Side-chain swaps in a minibinder for a cyclic nucleotide-binding protein

The starting design is a four-helix minibinder of 66 residues, set against a cyclic nucleotide-binding domain-containing protein from Pseudomonadota. All structures and outcomes here are a model's predictions, plausible but untested by experiment.

Target: MTTREQQLGREQQLGREQQLGREQQLGLEQRLGAHPLLAGITEAALAEIAGCARAVEVAAGAFLFHEGEAADRCYLLYHGRIALGASQPGRGHLVLETLGPGEIVGLSWLIPPYRFAYDGQAMELMRAIVLDAACLRAKIAVDSALCCALLRRLVPVLAQRLQGARLQSLDVYGRHR

Starting binder: MSEELYELLKELAKRAGLSPEETKEFYEYLEKFKENGGSIIQFTEAILFLGKNNPEFFKKFQKILY

In silico complex, binder last:
């Protein structure tokens, strides 16, 4: 092959690799945009979030995270259910809550001490998108529009969860629970 | 942008069931963040401020970050 033919081959290969990378990114953006939590978010925000994202499958019975582990990720759930719980010595594993498709889990990266408060265990085959927390934090630190878009969607989730926990602290007629 | 985050934090406090006194302290604290925009640091500091003034709220808030 001549030198020109060798250079043409390299350019065609690089072009194919760049196109494949763009197609994978757009596929991930489309999947992110299909999640109910991200409904209506801008395409620009999806592209930024996709840069922190990867698709994962978790086998039934496997743990997504353990209590006390560094909270370095969160999960957007698409299929399957996760059980949140803690092990008690001599009493086995206590399930406190379950979450399923259309929900988000692993928000301990938002507030110190940045550690998971529970085990998260797949109850069945799970399909999710995992978001790297350090990546997200870095992006929202310099992009207030992205920060606002994410917090607009997370704050109502936190408020709903907090309202339930406050009612559980009341003592009489189920108010504490 | 910062206006939107401010209103979301006020809504979070309302739905969290804070006492009138806790809510007033929170709103006064949030005024300081309106001028700084809507960063994650400001969100974190707002929650930590509430935790300093209401440790039981903060313990529950940490427990709902699942």
């Amino acid at each position: 092959m001549t030198t020109r033919e060798q250079q043409l081959g390299r350019e065609q290969q690089l072009g194919r690799e760049q196109q494949l990378g763009r197609e994978q990114q757009l596929g991930l953006e489309q999947r992110l945009g299909a999640h109910p939590l991200l409904a209506g978010i801008t395409e620009a925000a999806l592209a930024e979030i996709a840069g922190c994202a990867r698709a994962v499958e978790v086998a039934a019975g496997a743990f997504l995270f353990h209590e006390g582990e560094a909270a370095d990720r969160c999960y957007l759930l698409y299929h399957g259910r996760i059980a949140l719980g803690a092990s008690q010595p001599g009493r086995g594993h206590l399930v406190l809550e379950t979450l399923g498709p259309g929900e988000i889990v692993g928000l301990s990266w938002l507030i110190p001490p940045y550690r998971f408060a529970y085990d998260g265990q797949a109850m069945e085959l799970m399909r999710a998108i995992v978001l790297d927390a350090a990546c997200l934090r870095a992006k929202i630190a310099v992009d207030s529009a992205l920060c606002c878009a994410l917090l607009r969607r997370l704050v109502p989730v936190l408020a709903q969860r907090l309202q339930g926990a406050r009612l559980q602290s009341l003592d009489v007629y189920g108010r504490h629970r | 942008m910062s206006e939107e985050l401010y209103e979301l934090l006020k809504e979070l406090a309302k739905r969290a069931g804070l006492s009138p006194e806790e809510t007033k302290e929170f709103y006064e604290y949030l005024e300081k963040f309106k001028e700084n925009g809507g960063s994650i640091i400001q969100f974190t500091e707002a929650i930590l401020f509430l935790g300093k003034n209401n440790p039981e709220f903060f313990k529950k808030f940490q427990k709902i970050l699942y």

The binder's first helix lies along the target helix carrying L151, R152, V155 and A159. Its third and fourth helices gather around the target loop at I111 and P112. At the binder's tail, L65 hydrogen-bonds through its backbone to target L107 and S108, and Y66 sits among target L84, E97, L99, Y118 and R161. Each variant is built from, and compared with, the best design so far, called the current lead.

Following M1S+L8A, the binder is predicted to bind the target more tightly. At the N-terminus, S1 gives up methionine's contact with target C148. In helix 1, A8 keeps target V155 and exchanges R152 for P156. A smaller side chain may let the helices settle together, though the two swaps cannot be judged separately. This variant becomes the current lead.

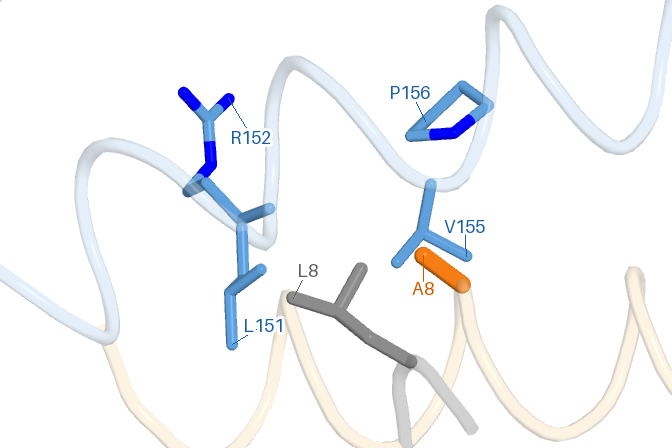
L8A beside target L151, R152, V155 and P156, with the old side chain gray, the new one orange and target residues blue. Each close-up shows one of several predicted models, with close polar atoms joined by dashes; the text goes by what most predictions agree on, which may be fewer bonds.

The T44L+L65S variant's predicted binding underperforms the current lead. In helix 3, T44 rests against target I111, whereas leucine only grazes L110 and Y114. In the tail, S65 keeps the backbone hydrogen bonds and adds a side-chain bond to target S108, but loses nonpolar contact with L107 and L158. An added hydrogen bond may not repay lost hydrophobic burial.

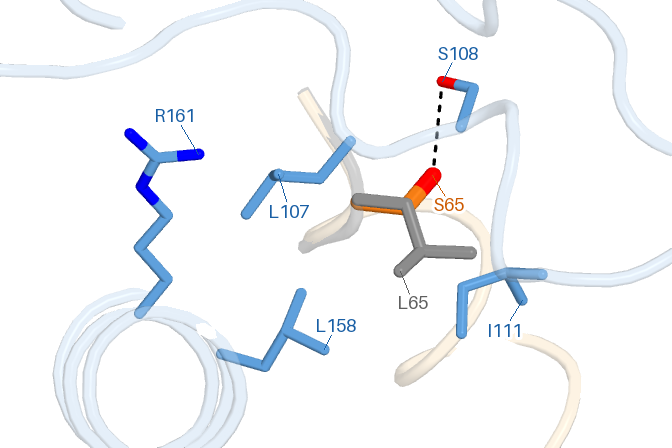
L65S among target L107, S108, I111 and L158.

If L48Y+Y66V were made, binding would probably be compromised. In helix 3, L48 leans on target P112, which tyrosine hardly meets. At the tail's end, V66 still touches target L84 and Y118 but lets go of E97, L99 and the G106 backbone. Valine appears too short to span the ring's site.

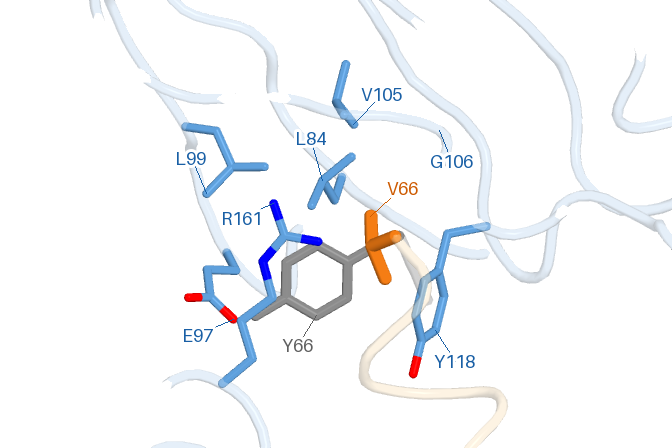
Y66V among target L84, E97, L99, Y118 and R161.

If I40K+T44L is applied, binding is expected to go down sharply. In the current lead, these helix 3 positions meet target I140, L151 and I111. The variant cannot be placed reliably, so its contacts are unknown. T44L appeared earlier in a milder loss, which casts suspicion on putting a charged lysine against hydrophobic side chains.

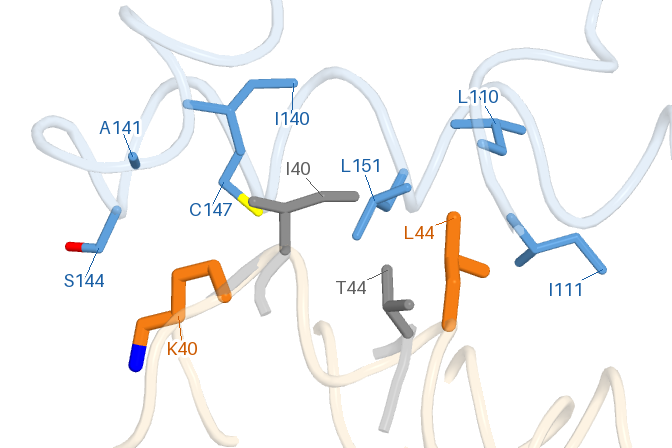
I40K and T44L near target L110, I111, I140 and L151.

Following E4D+K63W, the binder is predicted to hold the target less tightly. D4 preserves the helix 1 salt bridge to target R152. In helix 4, W63 keeps the backbone bond to target Y118 and adds contact with Y118 and Y173, while binder F58 leaves target I111. That loss may matter, but the contacts give no clear explanation.

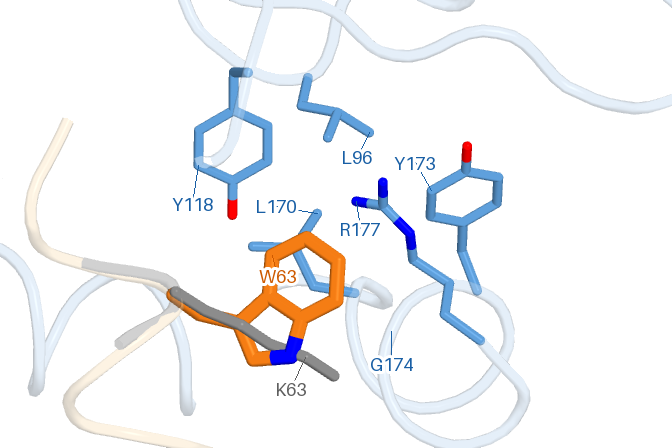
K63W near target Y118 and Y173.

The L12Y+Y66A variant's modelled binding falls far short of the current lead. L12, in helix 1, had fitted against target V155, L158 and A159, and Y66 had reached from target L84 to R161. No dependable arrangement emerges for the variant. Tyrosine may crowd the first site while alanine leaves the second empty.

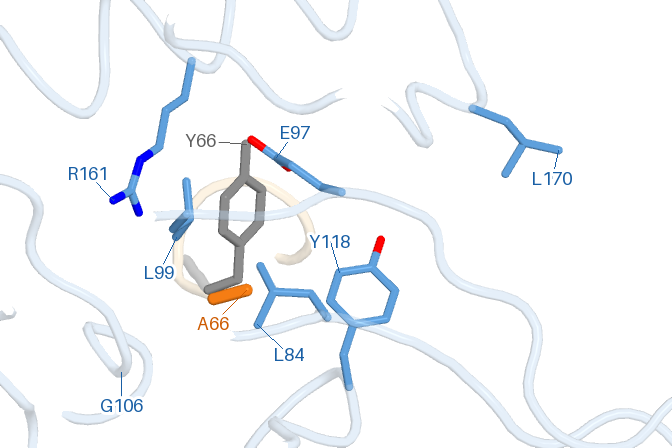
Y66A among target L84, E97, L99, Y118 and R161.

With R15M+G38E, predicted binding is impaired. In helix 1, M15 gains contact with target L162 and a backbone bond to R166, but loses arginine's hydrogen bond to Q163. Loop residue 38 only skims the target as either glycine or glutamate. Binder L12 and F43 also part from target L158 and I111, respectively, so the cost may be spread across the interface.

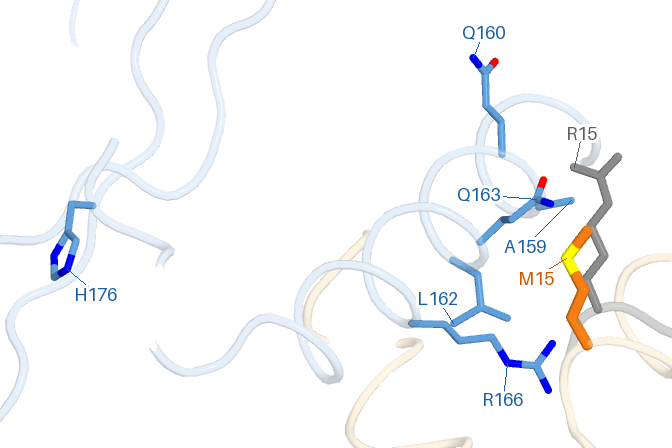
R15M beside target A159, L162, Q163 and R166.

If A8L+K63E is applied, computed binding goes down. Leucine returns to helix 1 and regains target R152, while E63 keeps the backbone bond to target Y118. Again binder L12 loses target L158, and binder F43 loses target I111. This fits the idea that bulk at position 8 disturbs nearby packing, although the charge reversal at 63 could also contribute.

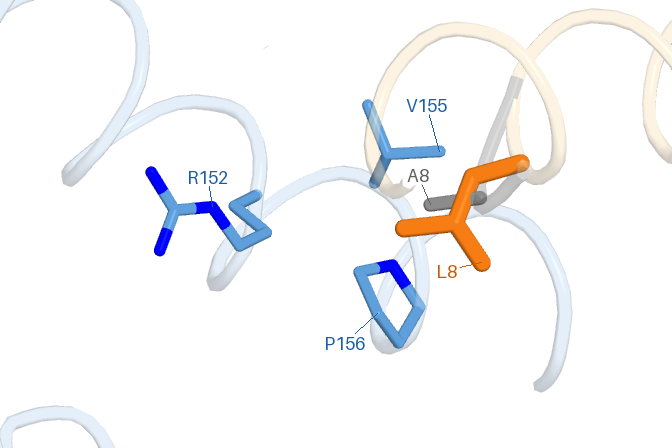
A8L beside target R152, V155 and P156.

Following L18M+G37A, the binder is expected to bind less tightly. Both positions lie in loops: 18 has no lasting target contact before or after, and 37 merely brushes target S144 in both forms, losing a faint touch on C148. The contacts do not explain the decline.

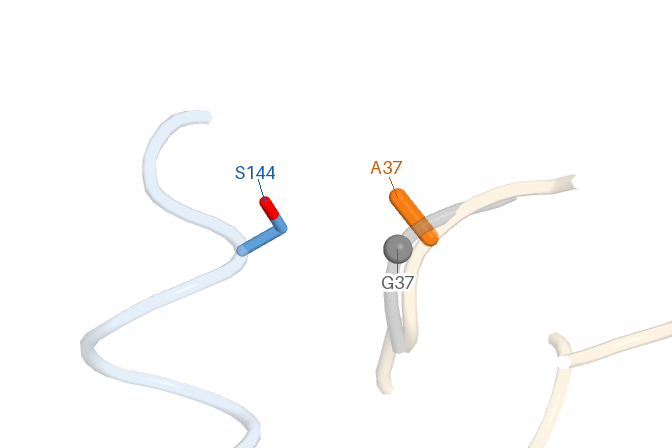
G37A near target S144.

The L5P+F43V variant greatly underperforms the current lead in predicted binding. L5, in helix 1, had met target C148, L151 and R152, and F43, in helix 3, had bridged target I111 and L151. The variant's position on the target is uncertain. Proline interrupts helical hydrogen bonding and valine lacks phenylalanine's reach, so either could be responsible.

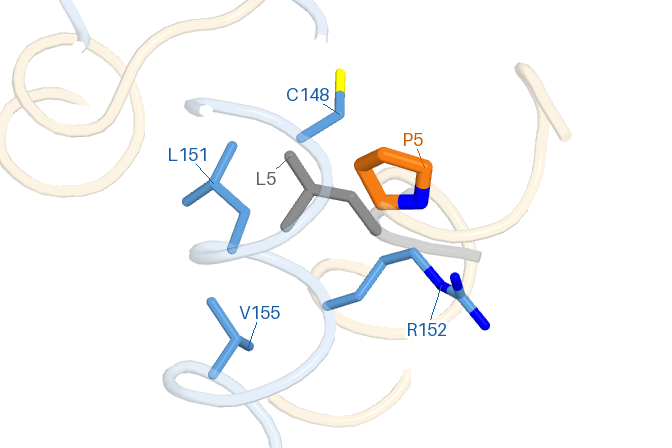
L5P beside target C148, L151, R152 and V155.

If N54D+F61M were made, binding would be expected to suffer. Loop residue 54 makes no sustained contact in either form. In helix 4, F61 touches both target I111 and L158, whereas methionine keeps only I111. A flat, rigid ring may fill this hydrophobic gap better than a flexible chain.

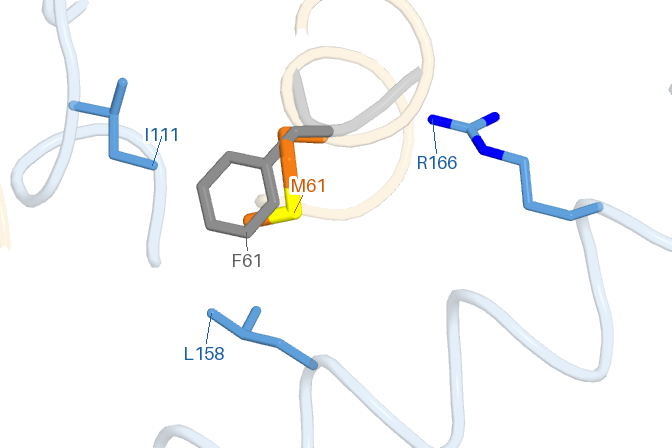
F61M near target I111 and L158.

If N54D+Y66I is applied, predicted binding drops steeply. D54 again stays clear of the target. I66 retains target L84, Y118 and R161 but loses E97, L99 and R166, and backbone bonds from binder residues 63, 64 and 66 to target Y118 or R161 disappear. Every replacement of Y66 so far accompanies a decline, suggesting that its ring helps seat the whole tail.

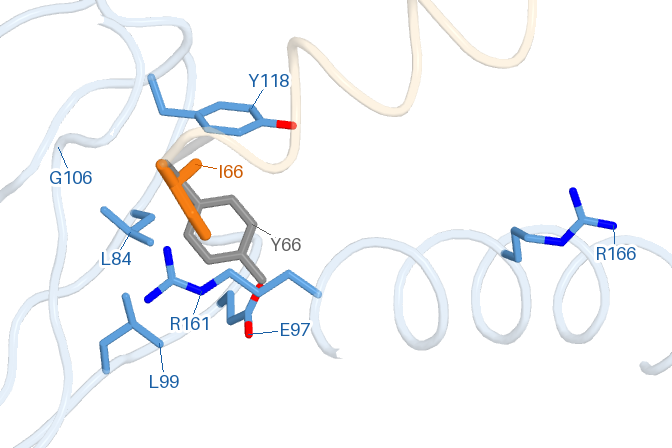
Y66I among target L84, E97, L99, Y118 and R161.

Following A8V+K60I, the modelled binder holds the target less tightly. V8 keeps target V155 but loses P156, and nearby binder L12 loses target L158. In helix 4, I60 reaches target L162, where lysine had no stable partner. Branched valine may suit the close approach of helix 1 less well than alanine, though its effect is not isolated.

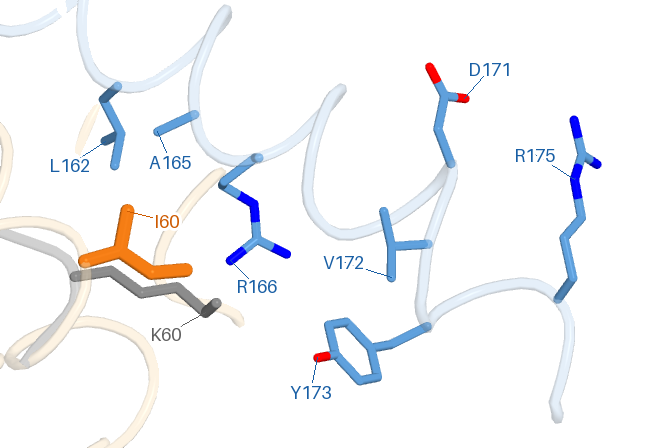
K60I near target L162, R166 and D171.

The I40V+L65F variant's computed binding trails the current lead, which still carries only M1S+L8A. The shorter V40 keeps target I140 but no longer reaches L151. In the tail, F65 adds contact with target L110 and loses the backbone bond to L107. Either loss could account for the result.

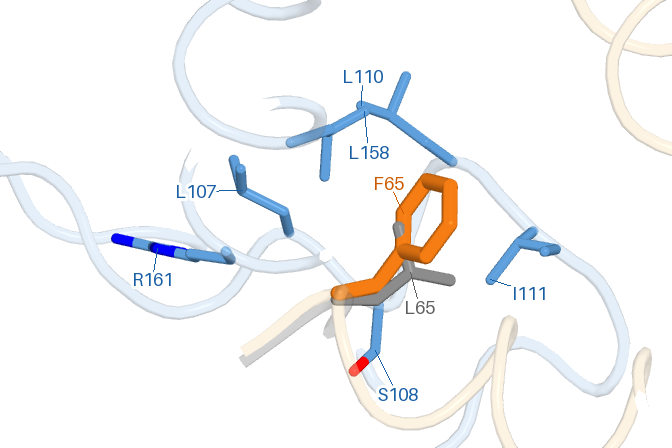
L65F among target L107, S108, L110, I111 and L158.

If F57W+L65F were made, predicted binding would be greatly improved. In helix 4, F57 had no persistent contact, but the larger W57 lies against target R175, and tryptophan's ring is a natural partner for arginine. Target R175 also gains a salt bridge from binder E22 and a backbone hydrogen bond from binder L50. F65 again reaches target L110, now with the backbone bonds to L107 and S108 intact. Since L65F accompanied a decline when paired with I40V, the difference points to adding W57, keeping I40, or both. This variant becomes the current lead.

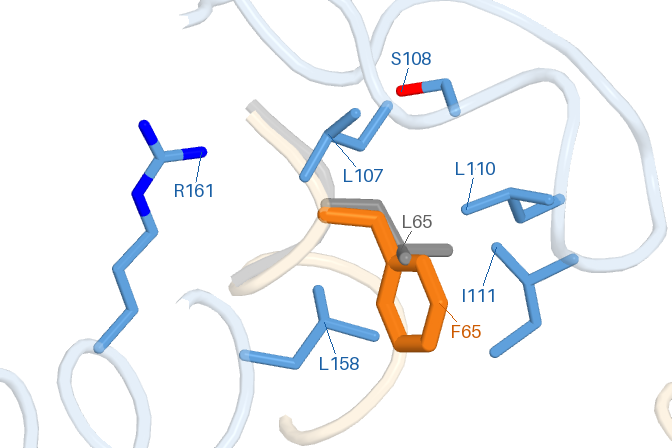
L65F among target L107, S108, L110, I111 and L158.

The best design overall carries M1S+L8A+F57W+L65F. Its interface is confidently modelled, and it is predicted to bind far better than the starting design.

Final binder: SSEELYEALKELAKRAGLSPEETKEFYEYLEKFKENGGSIIQFTEAILFLGKNNPEWFKKFQKIFY

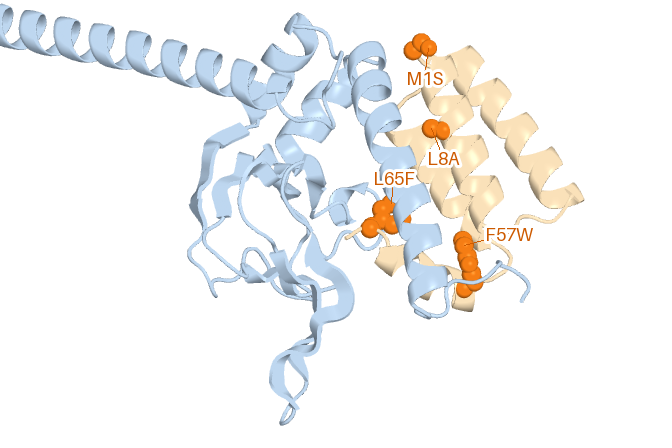
The whole final complex, with the target pale blue, the binder pale orange and side chains that differ from the start as orange spheres.

Because the swaps come in pairs, preferences at single positions remain inferences. The predictions favor a broad hydrophobic face over target L110, I111, L151, V155 and L158. On binder helix 1, that means leucines at 5 and 12 with a small alanine at 8. Helices 3 and 4 contribute isoleucine at 40, facing target I140, and aromatic rings at 43 and 61. The favored tail has a large hydrophobic residue at 65, backbone-bonded to target L107 and S108, and tyrosine at 66.

Around this core, the predictions favor binder E4 against target R152, binder R15 against target Q163, and binder W57 and E22 around target R175. They argue against charge at binder position 40, proline in helix 1, extra bulk at 8 or 12, and smaller side chains at 43, 61, 65 or 66.